User: What chemical problem does this site on a type II RelE/ParE family bacterial toxin pose for a nanobody?

Reply: Helices and a short strand present hydrophobic side chains among charged ones, so a binder has to cover greasy surface without leaving buried polar groups unpaired. All structures and binding effects here are computed, and only experiments could confirm them.

User: These are the sequences, each numbered sequentially, without an antibody numbering scheme.

Target: MTIALSPQARQDLRQLYQQIAQDDPEAADRVLARTVEVIGMLASGGVEGREVHLADGRQVRTWPVPPYRIYYRKTAEVFQVVRVYHQARRSIER

Starting nanobody: QVQLQESGGGLVQAGGSLRLSCAASGTFSILEYMGWYRQAPGKERELVAGIWLGGPTNYADSVKGRFTISRDNAKNTVYLQMNSLKPEDTAVYYCAVRRFDIQDFEITPLYWGQGTQVTVSS

The predicted pose of the binder on its target:
Amino acid sequence: MTIALSPQARQDLRQLYQQIAQDDPEAADRVLARTVEVIGMLASGGVEGREVHLADGRQVRTWPVPPYRIYYRKTAEVFQVVRVYHQARRSIER
Amino acid sequence: QVQLQESGGGLVQAGGSLRLSCAASGTFSILEYMGWYRQAPGKERELVAGIWLGGPTNYADSVKGRFTISRDNAKNTVYLQMNSLKPEDTAVYYCAVRRFDIQDFEITPLYWGQGTQVTVSS
Repeated sequence: MTIALSPQARQDLRQLYQQIAQDDPEAADRVLARTVEVIGMLASGGVEGREVHLADGRQVRTWPVPPYRIYYRKTAEVFQVVRVYHQARRSIER
Repeated sequence: QVQLQESGGGLVQAGGSLRLSCAASGTFSILEYMGWYRQAPGKERELVAGIWLGGPTNYADSVKGRFTISRDNAKNTVYLQMNSLKPEDTAVYYCAVRRFDIQDFEITPLYWGQGTQVTVSS
């Protein structure tokens, strides 16, 4: 199984990391490590996130990494993170 | 760049135990997944055990209950405790890792070690 981040998901995660690291670099590292842990958990197949539709119509699954959420797709061959988005902001879901 | 150093292989009698180690070194990165694979002569490489950063593990059916995978994140090291060894476990054992690259915010393909020989005599 291939694990990848979409270009937008990479940008989302970079912005998240940078925002936290401005005030607390160690907290930024912990959030990043926890995000990678959750990606591995979802990719391993032990649990599945709930299905949602993004505002642009894409059907994806979602899982929380407070204060953020991961939005992802999973097939037999590919696990792809589509977005990483702040829970407290306006939803990108329909 | 990542470098992998496997150790702990060798010759052991059937019923014995070995502990394999694989230390990863290189630039700053998160090791998202670490695993052990093996290849016996004339056979294809197969998964033995894998462990994700968050703790989930998987095992080949042939080793369940006999082998235990673990990792020490502070040392970037993965271990394989192999108990109740059988002649059928004879193979070259390979460490493999998957990184999250902090510089590019990407998950990389599996990177493979050079392998360590395990020989189980009857």

The first trial mutates the binder with L53T and G54L in CDR2 and I107L in CDR3. What happens?

Reply: Leu53 starts against target Val36 and Glu37, Gly54 grazes that glutamate, and Ile107 rests on target Ile3 and Leu5. The trio is strongly disfavored by the calculation, and no reliable pose emerges. Altered shape may spoil the fit, but no single mutation can be blamed.

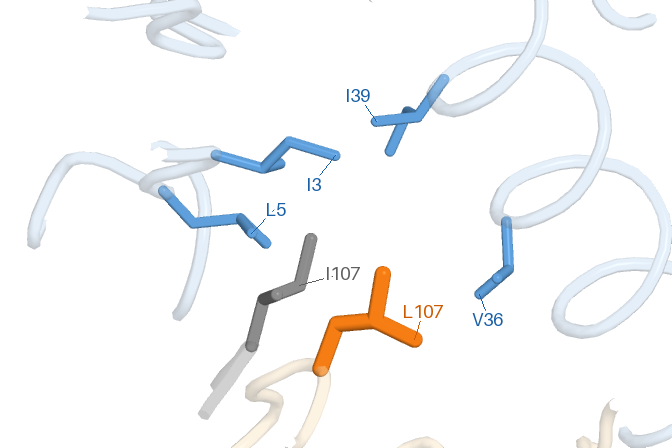
I107L with target Ile3, Leu5, Val36 and Ile39, showing the old side chain in gray, the new in orange and the target in blue. Dashes in these pictures mark polar contacts in a single prediction; only those that persist from model to model count as bonds in the text.

User: What about F100L, F105M and I107V, all in CDR3?

Reply: Both phenylalanines touch target Leu13 and Leu32, with Phe100 also reaching Val36 and Phe105 reaching Arg14 and Tyr17. Ile107 covers the target's strand. The calculation strongly disfavors this set and cannot place the binder confidently. The replacements are hydrophobic but smaller, suggesting that volume matters too.

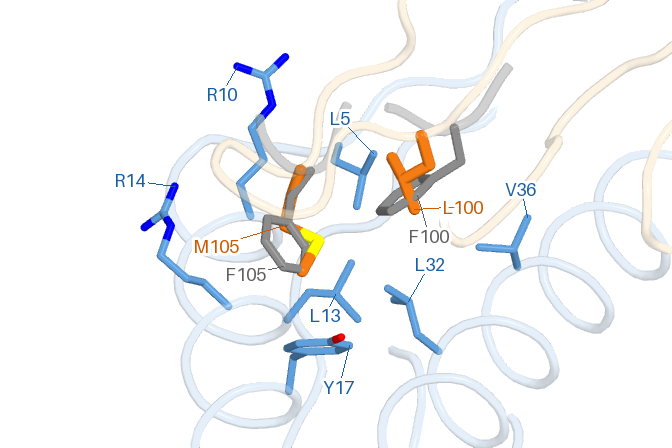
F105M and F100L near target Leu13, Tyr17, Leu32 and Val36.

User: Take P56W in CDR2 with I102R in CDR3.

Reply: Pro56 skims target Met41 and Ser44, while Ile102 leans on target Leu32. The pair is favored by the calculation and becomes the best design so far. Arg102 keeps the Leu32 contact, adding a salt bridge to target Asp29 and a hydrogen bond to Tyr17. Trp56 only brushes Ser44, so arginine, with its greasy stem and charged tip, is the likelier contributor.

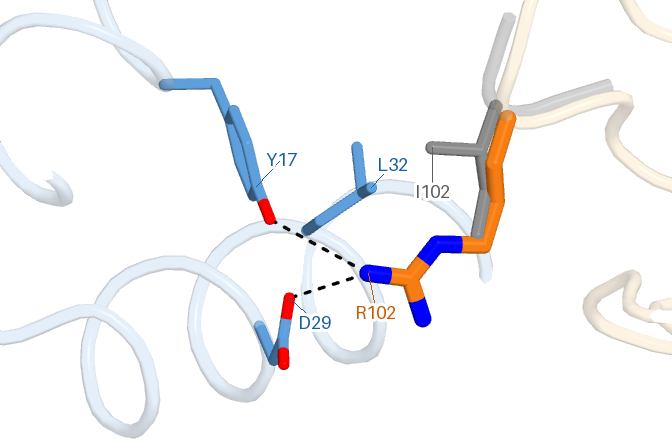
I102R beside target Tyr17, Asp29 and Leu32.

User: How do E32N in CDR1 and L53N fare?

Reply: Binder Glu32 now lies against target Val36 and Gly40, and Leu53 against target Glu37. This combination is heavily disfavored. Asn32 retains only Val36 and Asn53 has no stable partner. Binder Gly54 gains a backbone hydrogen bond to Glu37, but binder Ile30 and Trp52 lose some packing. Short polar side chains probably cover this helix poorly.

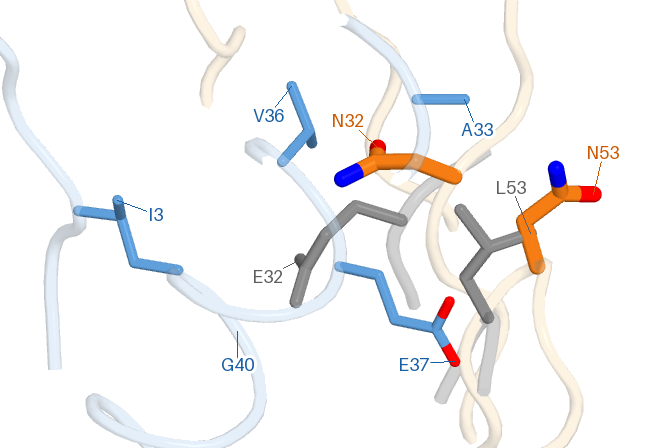
E32N and L53N near target Val36, Glu37 and Gly40.

User: And D104E alone, in CDR3?

Reply: Asp104 hydrogen-bonds through its backbone to target Arg14. The calculation is indifferent to the longer side chain, so aspartate stays. Glu104 lacks that bond and only grazes target Arg10 and Arg14, suggesting the bond is dispensable here.

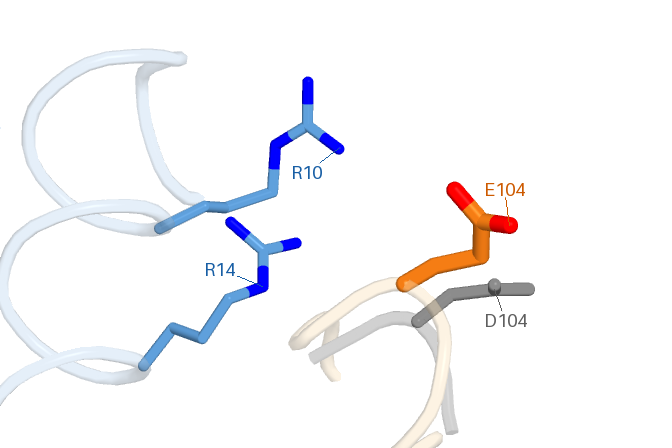
D104E beside target Arg10 and Arg14.

User: What if R98K and R102I are combined in CDR3?

Reply: Arg98 sits on target Ile3, and Arg102 engages target Tyr17, Asp29 and Leu32. Together they are strongly disfavored by the calculation, leaving no trustworthy pose. Losing the polar contacts at 102 may contribute, but the starting design docks with isoleucine there, so that cannot be the whole explanation.

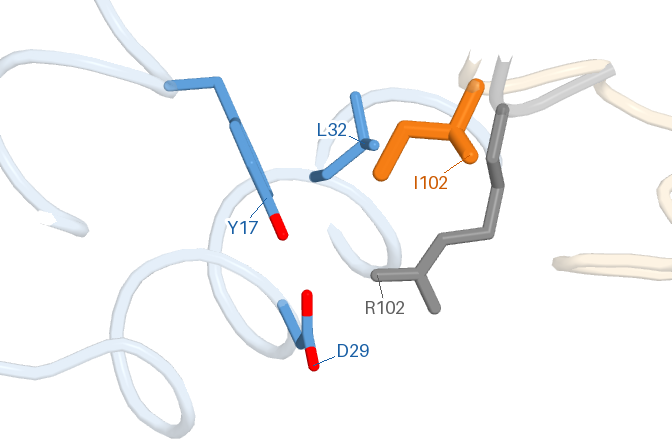
R102I near target Tyr17, Asp29 and Leu32.

User: Consider L53R, R102K and F105L.

Reply: Leu53 touches target Glu37, Arg102 bridges to target Asp29, and Phe105 spans target Leu13, Arg14, Tyr17 and Leu32. The result is disfavored. Arg53 still touches Glu37, and Lys102 keeps the salt bridge but loses the Tyr17 hydrogen bond. Leu105 reaches only target Arg10 and Arg14. Lost hydrophobic packing is a plausible cause, though the mutations are not separated.

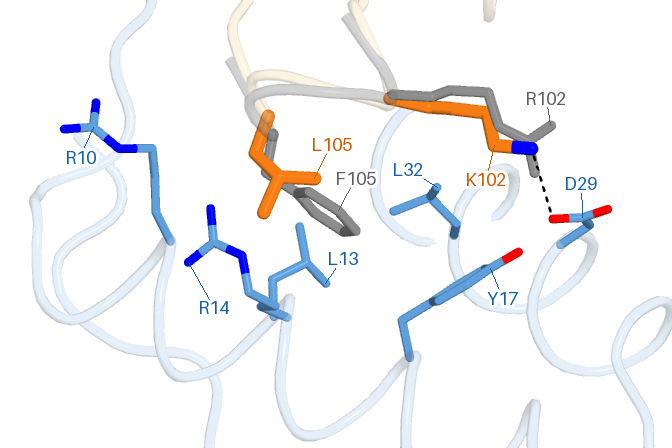
F105L and R102K among target Leu13, Arg14, Tyr17, Asp29 and Leu32.

User: What does W56P do together with D104V?

Reply: Trp56 has only a glancing contact with target Ser44, and Asp104 has its backbone bond to target Arg14. The calculation sees little difference, and neither mutation is kept. Pro56 skims target Met41 and Ser44, while Val104 preserves the bond, which needs no particular side chain. This hints that Arg102 supplied the earlier gain.

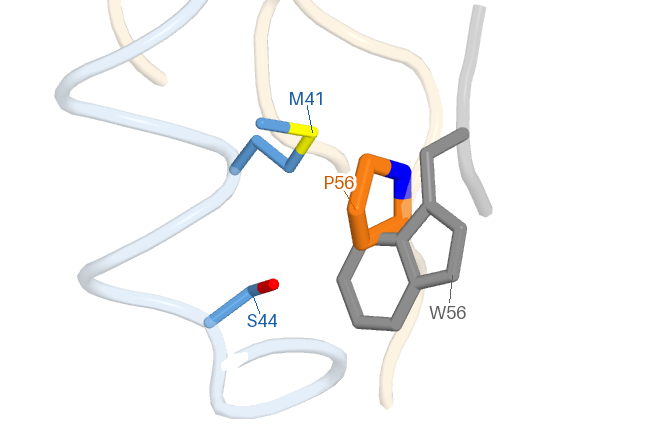
W56P beside target Met41 and Ser44.

User: How about E32I by itself?

Reply: Binder Glu32 lies over target Val36 and Gly40. Isoleucine is favored by the calculation and joins the best design so far. It keeps both contacts and adds target Ile39. Binder Trp52 also gains target Ile3 and Ala43, although binder Ile30 slips off target Leu32. A nonpolar side chain probably suits a patch that offers a carboxylate no partner.

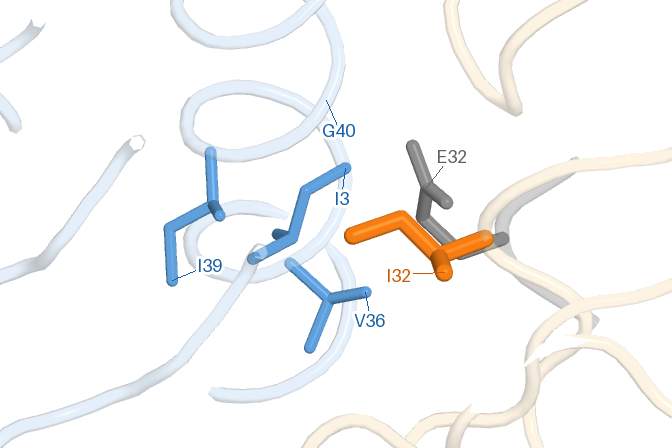
E32I with target Ile3, Val36, Ile39 and Gly40.

User: What comes of N58D in CDR2 with R98K and D104R?

Reply: Asn58 and Arg98 hydrogen-bond to the backbones of target Ser44 and Met1, respectively. Arg98 also touches target Ile3, and Asp104 bonds to target Arg14. The set comes out about even and is not kept. Asp58 loses steady contact, Lys98 holds only Met1, and Arg104 just brushes Arg10 and Arg14. The lost contacts seem to matter little, unless effects cancel.

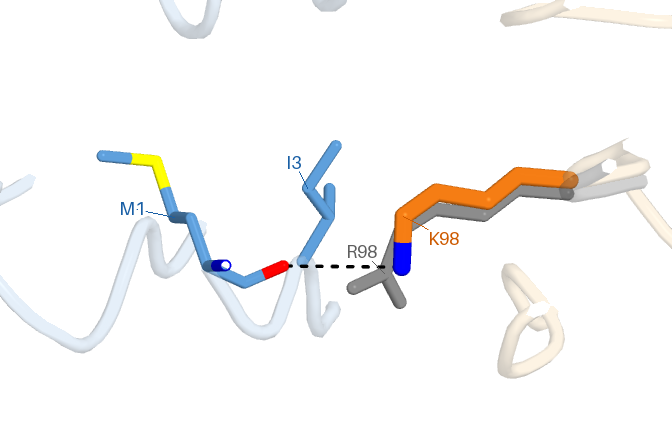
R98K near target Met1 and Ile3.

User: And F100Y, which adds a hydroxyl?

Reply: Phe100 nestles against target Leu13, Leu32 and Val36. Tyrosine is strongly disfavored by the calculation. It loses Leu13, and binder Asp104 loses its backbone bond to target Arg14. The hydroxyl probably finds neither room nor a partner among these nonpolar residues and displaces the loop.

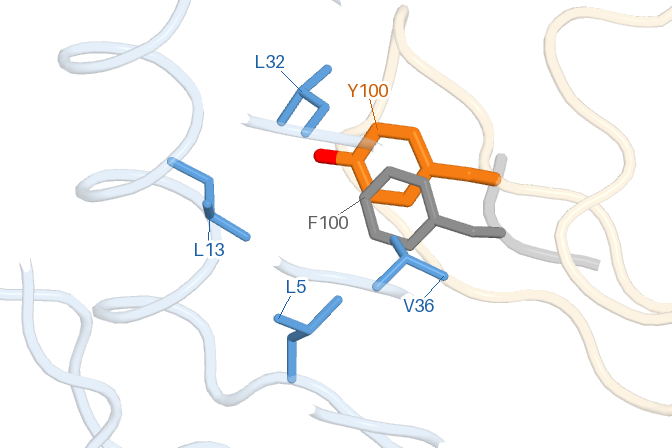
F100Y among target Leu5, Leu13, Leu32 and Val36.

User: What about Q103R, D104R and I107F in CDR3?

Reply: Gln103 grazes target Arg14, Asp104 bonds to it through the backbone, and Ile107 covers target Ile3 and Leu5. The calculation favors the trio, and all three enter the best design so far. The arginines make the same contacts as their predecessors, whereas Phe107 adds target Ala4 and Ile39. A larger ring spanning strand and helix is the likeliest reason, though it is not tested alone.

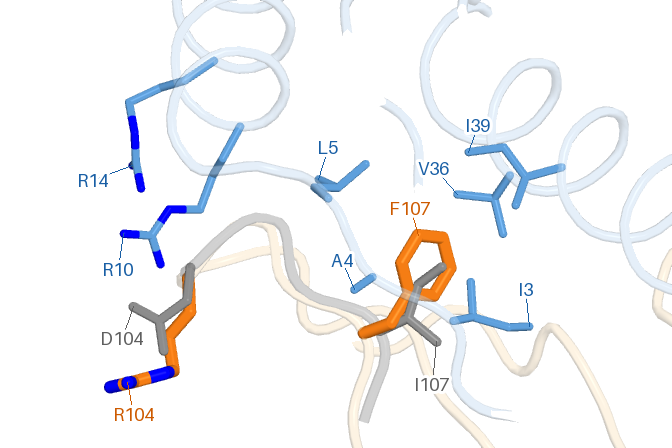
I107F and D104R with target Ile3, Ala4, Leu5, Arg14 and Ile39.

User: How does R102Q compare?

Reply: In this design Arg102 pairs with target Asp29 and lies along target Leu32. Glutamine is neither favored nor disfavored, so arginine remains. Gln102 keeps the packing without the salt bridge, which suggests that the charge is optional at this stage.

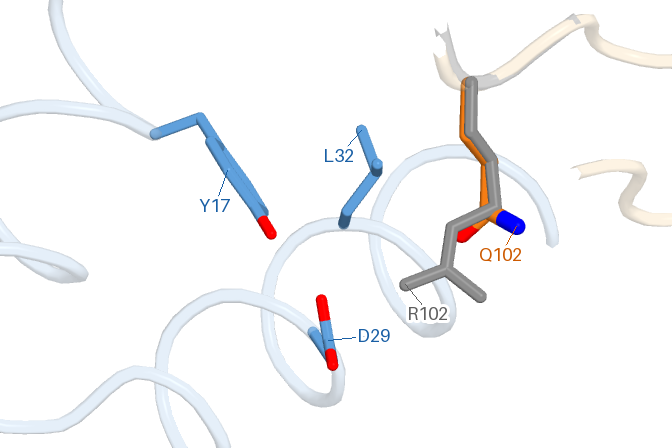
R102Q beside target Tyr17, Asp29 and Leu32.

User: And W56Y?

Reply: Trp56 now rests on target Met41, Ser44 and Gly46. The prediction hardly moves, and tryptophan stays. Tyr56 keeps Met41 and Gly46 while giving up Ser44, so this edge of the site appears to accept either ring.

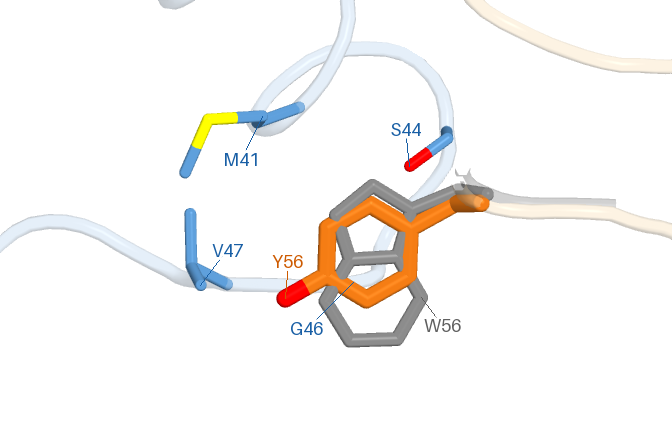
W56Y near target Met41, Ser44 and Gly46.

User: What happens with F105D?

Reply: Phe105 contacts target Arg10, Leu13, Arg14, Tyr17 and Leu32. Aspartate is sharply disfavored by the calculation, with no dependable pose. Despite the nearby arginines, a small carboxylate probably cannot replace a ring that covers leucines and the nonpolar stems of those arginines.

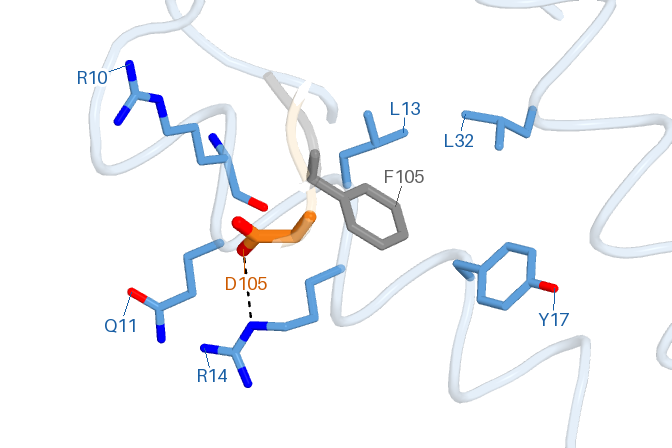
F105D with target Arg10, Leu13, Arg14, Tyr17 and Leu32.

User: Take I32V with F107S.

Reply: Binder Ile32 touches target Val36, Ile39 and Gly40, while Phe107 covers target Ile3, Ala4, Leu5 and Ile39. The calculation strongly disfavors the pair. Val32 holds only Val36, Ser107 scarcely reaches Ile3, and binder Trp52 and Trp56 lose contacts too. Both mutations withdraw from Ile39, probably leaving the hydrophobic patch underfilled.

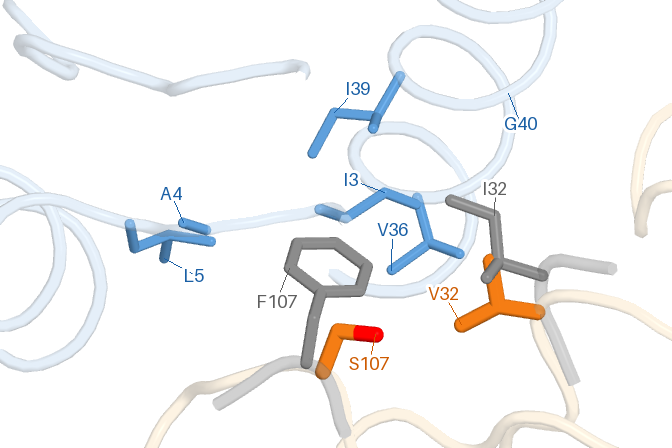
F107S and I32V near target Ile3, Leu5, Val36 and Ile39.

User: What does W56N do?

Reply: Trp56 lies across target Met41, Ser44 and Gly46. The swap is essentially neutral in the calculation and is not kept. Asn56 trades that packing for a hydrogen bond to Ser44, and binder Phe107 picks up target Val36. Alongside the proline and tyrosine results, this suggests a permissive position.

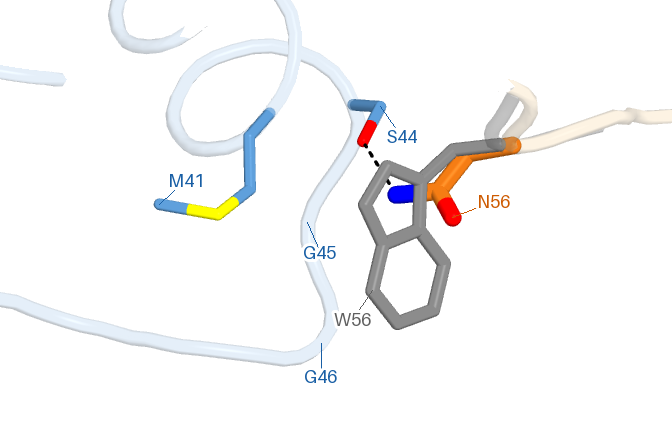
W56N beside target Met41, Ser44 and Gly46.

User: How do L53F and F105H fare together?

Reply: Leu53 meets target Val36 and Glu37, and Phe105 sits among target Arg10, Leu13, Arg14, Tyr17 and Leu32. This pair is strongly disfavored and yields no convincing pose. Histidine may be too small and polar for that surface, or phenylalanine too bulky at 53.

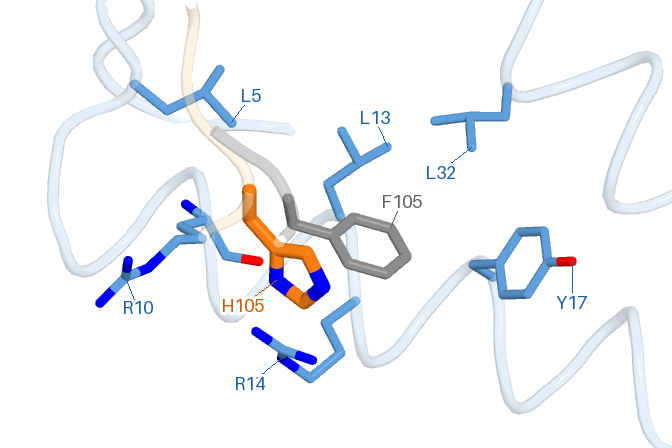
F105H, with the variant laid onto the earlier design's pose, near target Leu13, Arg14, Tyr17 and Leu32.

User: And G54Y with R102I?

Reply: Gly54 only skims target Glu37, while Arg102 contacts target Asp29 and Leu32. The combination is disfavored by the calculation. Tyr54 packs against target Glu37, Gly40 and Met41 and hydrogen-bonds to Ser44, and Ile102 keeps only Leu32. Meanwhile binder Ile32, Trp52 and Leu53 lose target Ile39, Ala43 and Val36, respectively. Since glutamine at 102 does without the salt bridge, the new ring may be disturbing its neighbors, though isoleucine could share the blame.

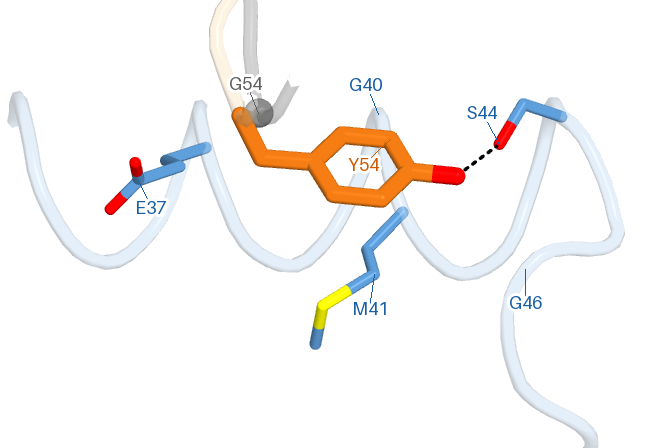
G54Y with target Glu37, Gly40, Met41 and Ser44.

User: Which design is best overall?

Reply: The one carrying E32I, P56W, I102R, Q103R, D104R and I107F. The calculation strongly favors it over the start and predicts its interface confidently.

Final nanobody: QVQLQESGGGLVQAGGSLRLSCAASGTFSILIYMGWYRQAPGKERELVAGIWLGGWTNYADSVKGRFTISRDNAKNTVYLQMNSLKPEDTAVYYCAVRRFDRRRFEFTPLYWGQGTQVTVSS

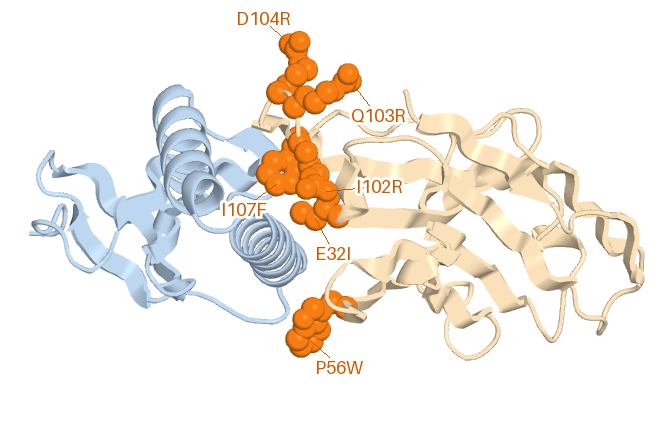
The final complex, with the target in pale blue, the binder in pale orange and side chains that differ from the start as orange spheres.

User: So what does this target want from a binder?

Reply: The predictions favor well-fitted hydrophobic coverage. That means binder Phe100 against target Leu13, Leu32 and Val36, and binder Phe105 against target Leu13, Tyr17 and the arginine stems. It also means binder Ile32 on target Val36, Ile39 and Gly40, and probably a large ring at 107 joining the target's strand to Ile39. Binder Ile30, Trp52 and Leu53 extend the coverage, and binder Glu106 pairs with target Arg10, though their individual contributions are untested.

The rim looks more forgiving. Binder position 102 accepts arginine or glutamine along target Leu32, while 56 and 104 tolerate varied chemistry. The predictions argue against a hydroxyl at 100 or an acid at 105 and, less certainly because those mutations come in groups, against shrinking 32, 100, 105 or 107, replacing Leu53, or adding bulk at 54.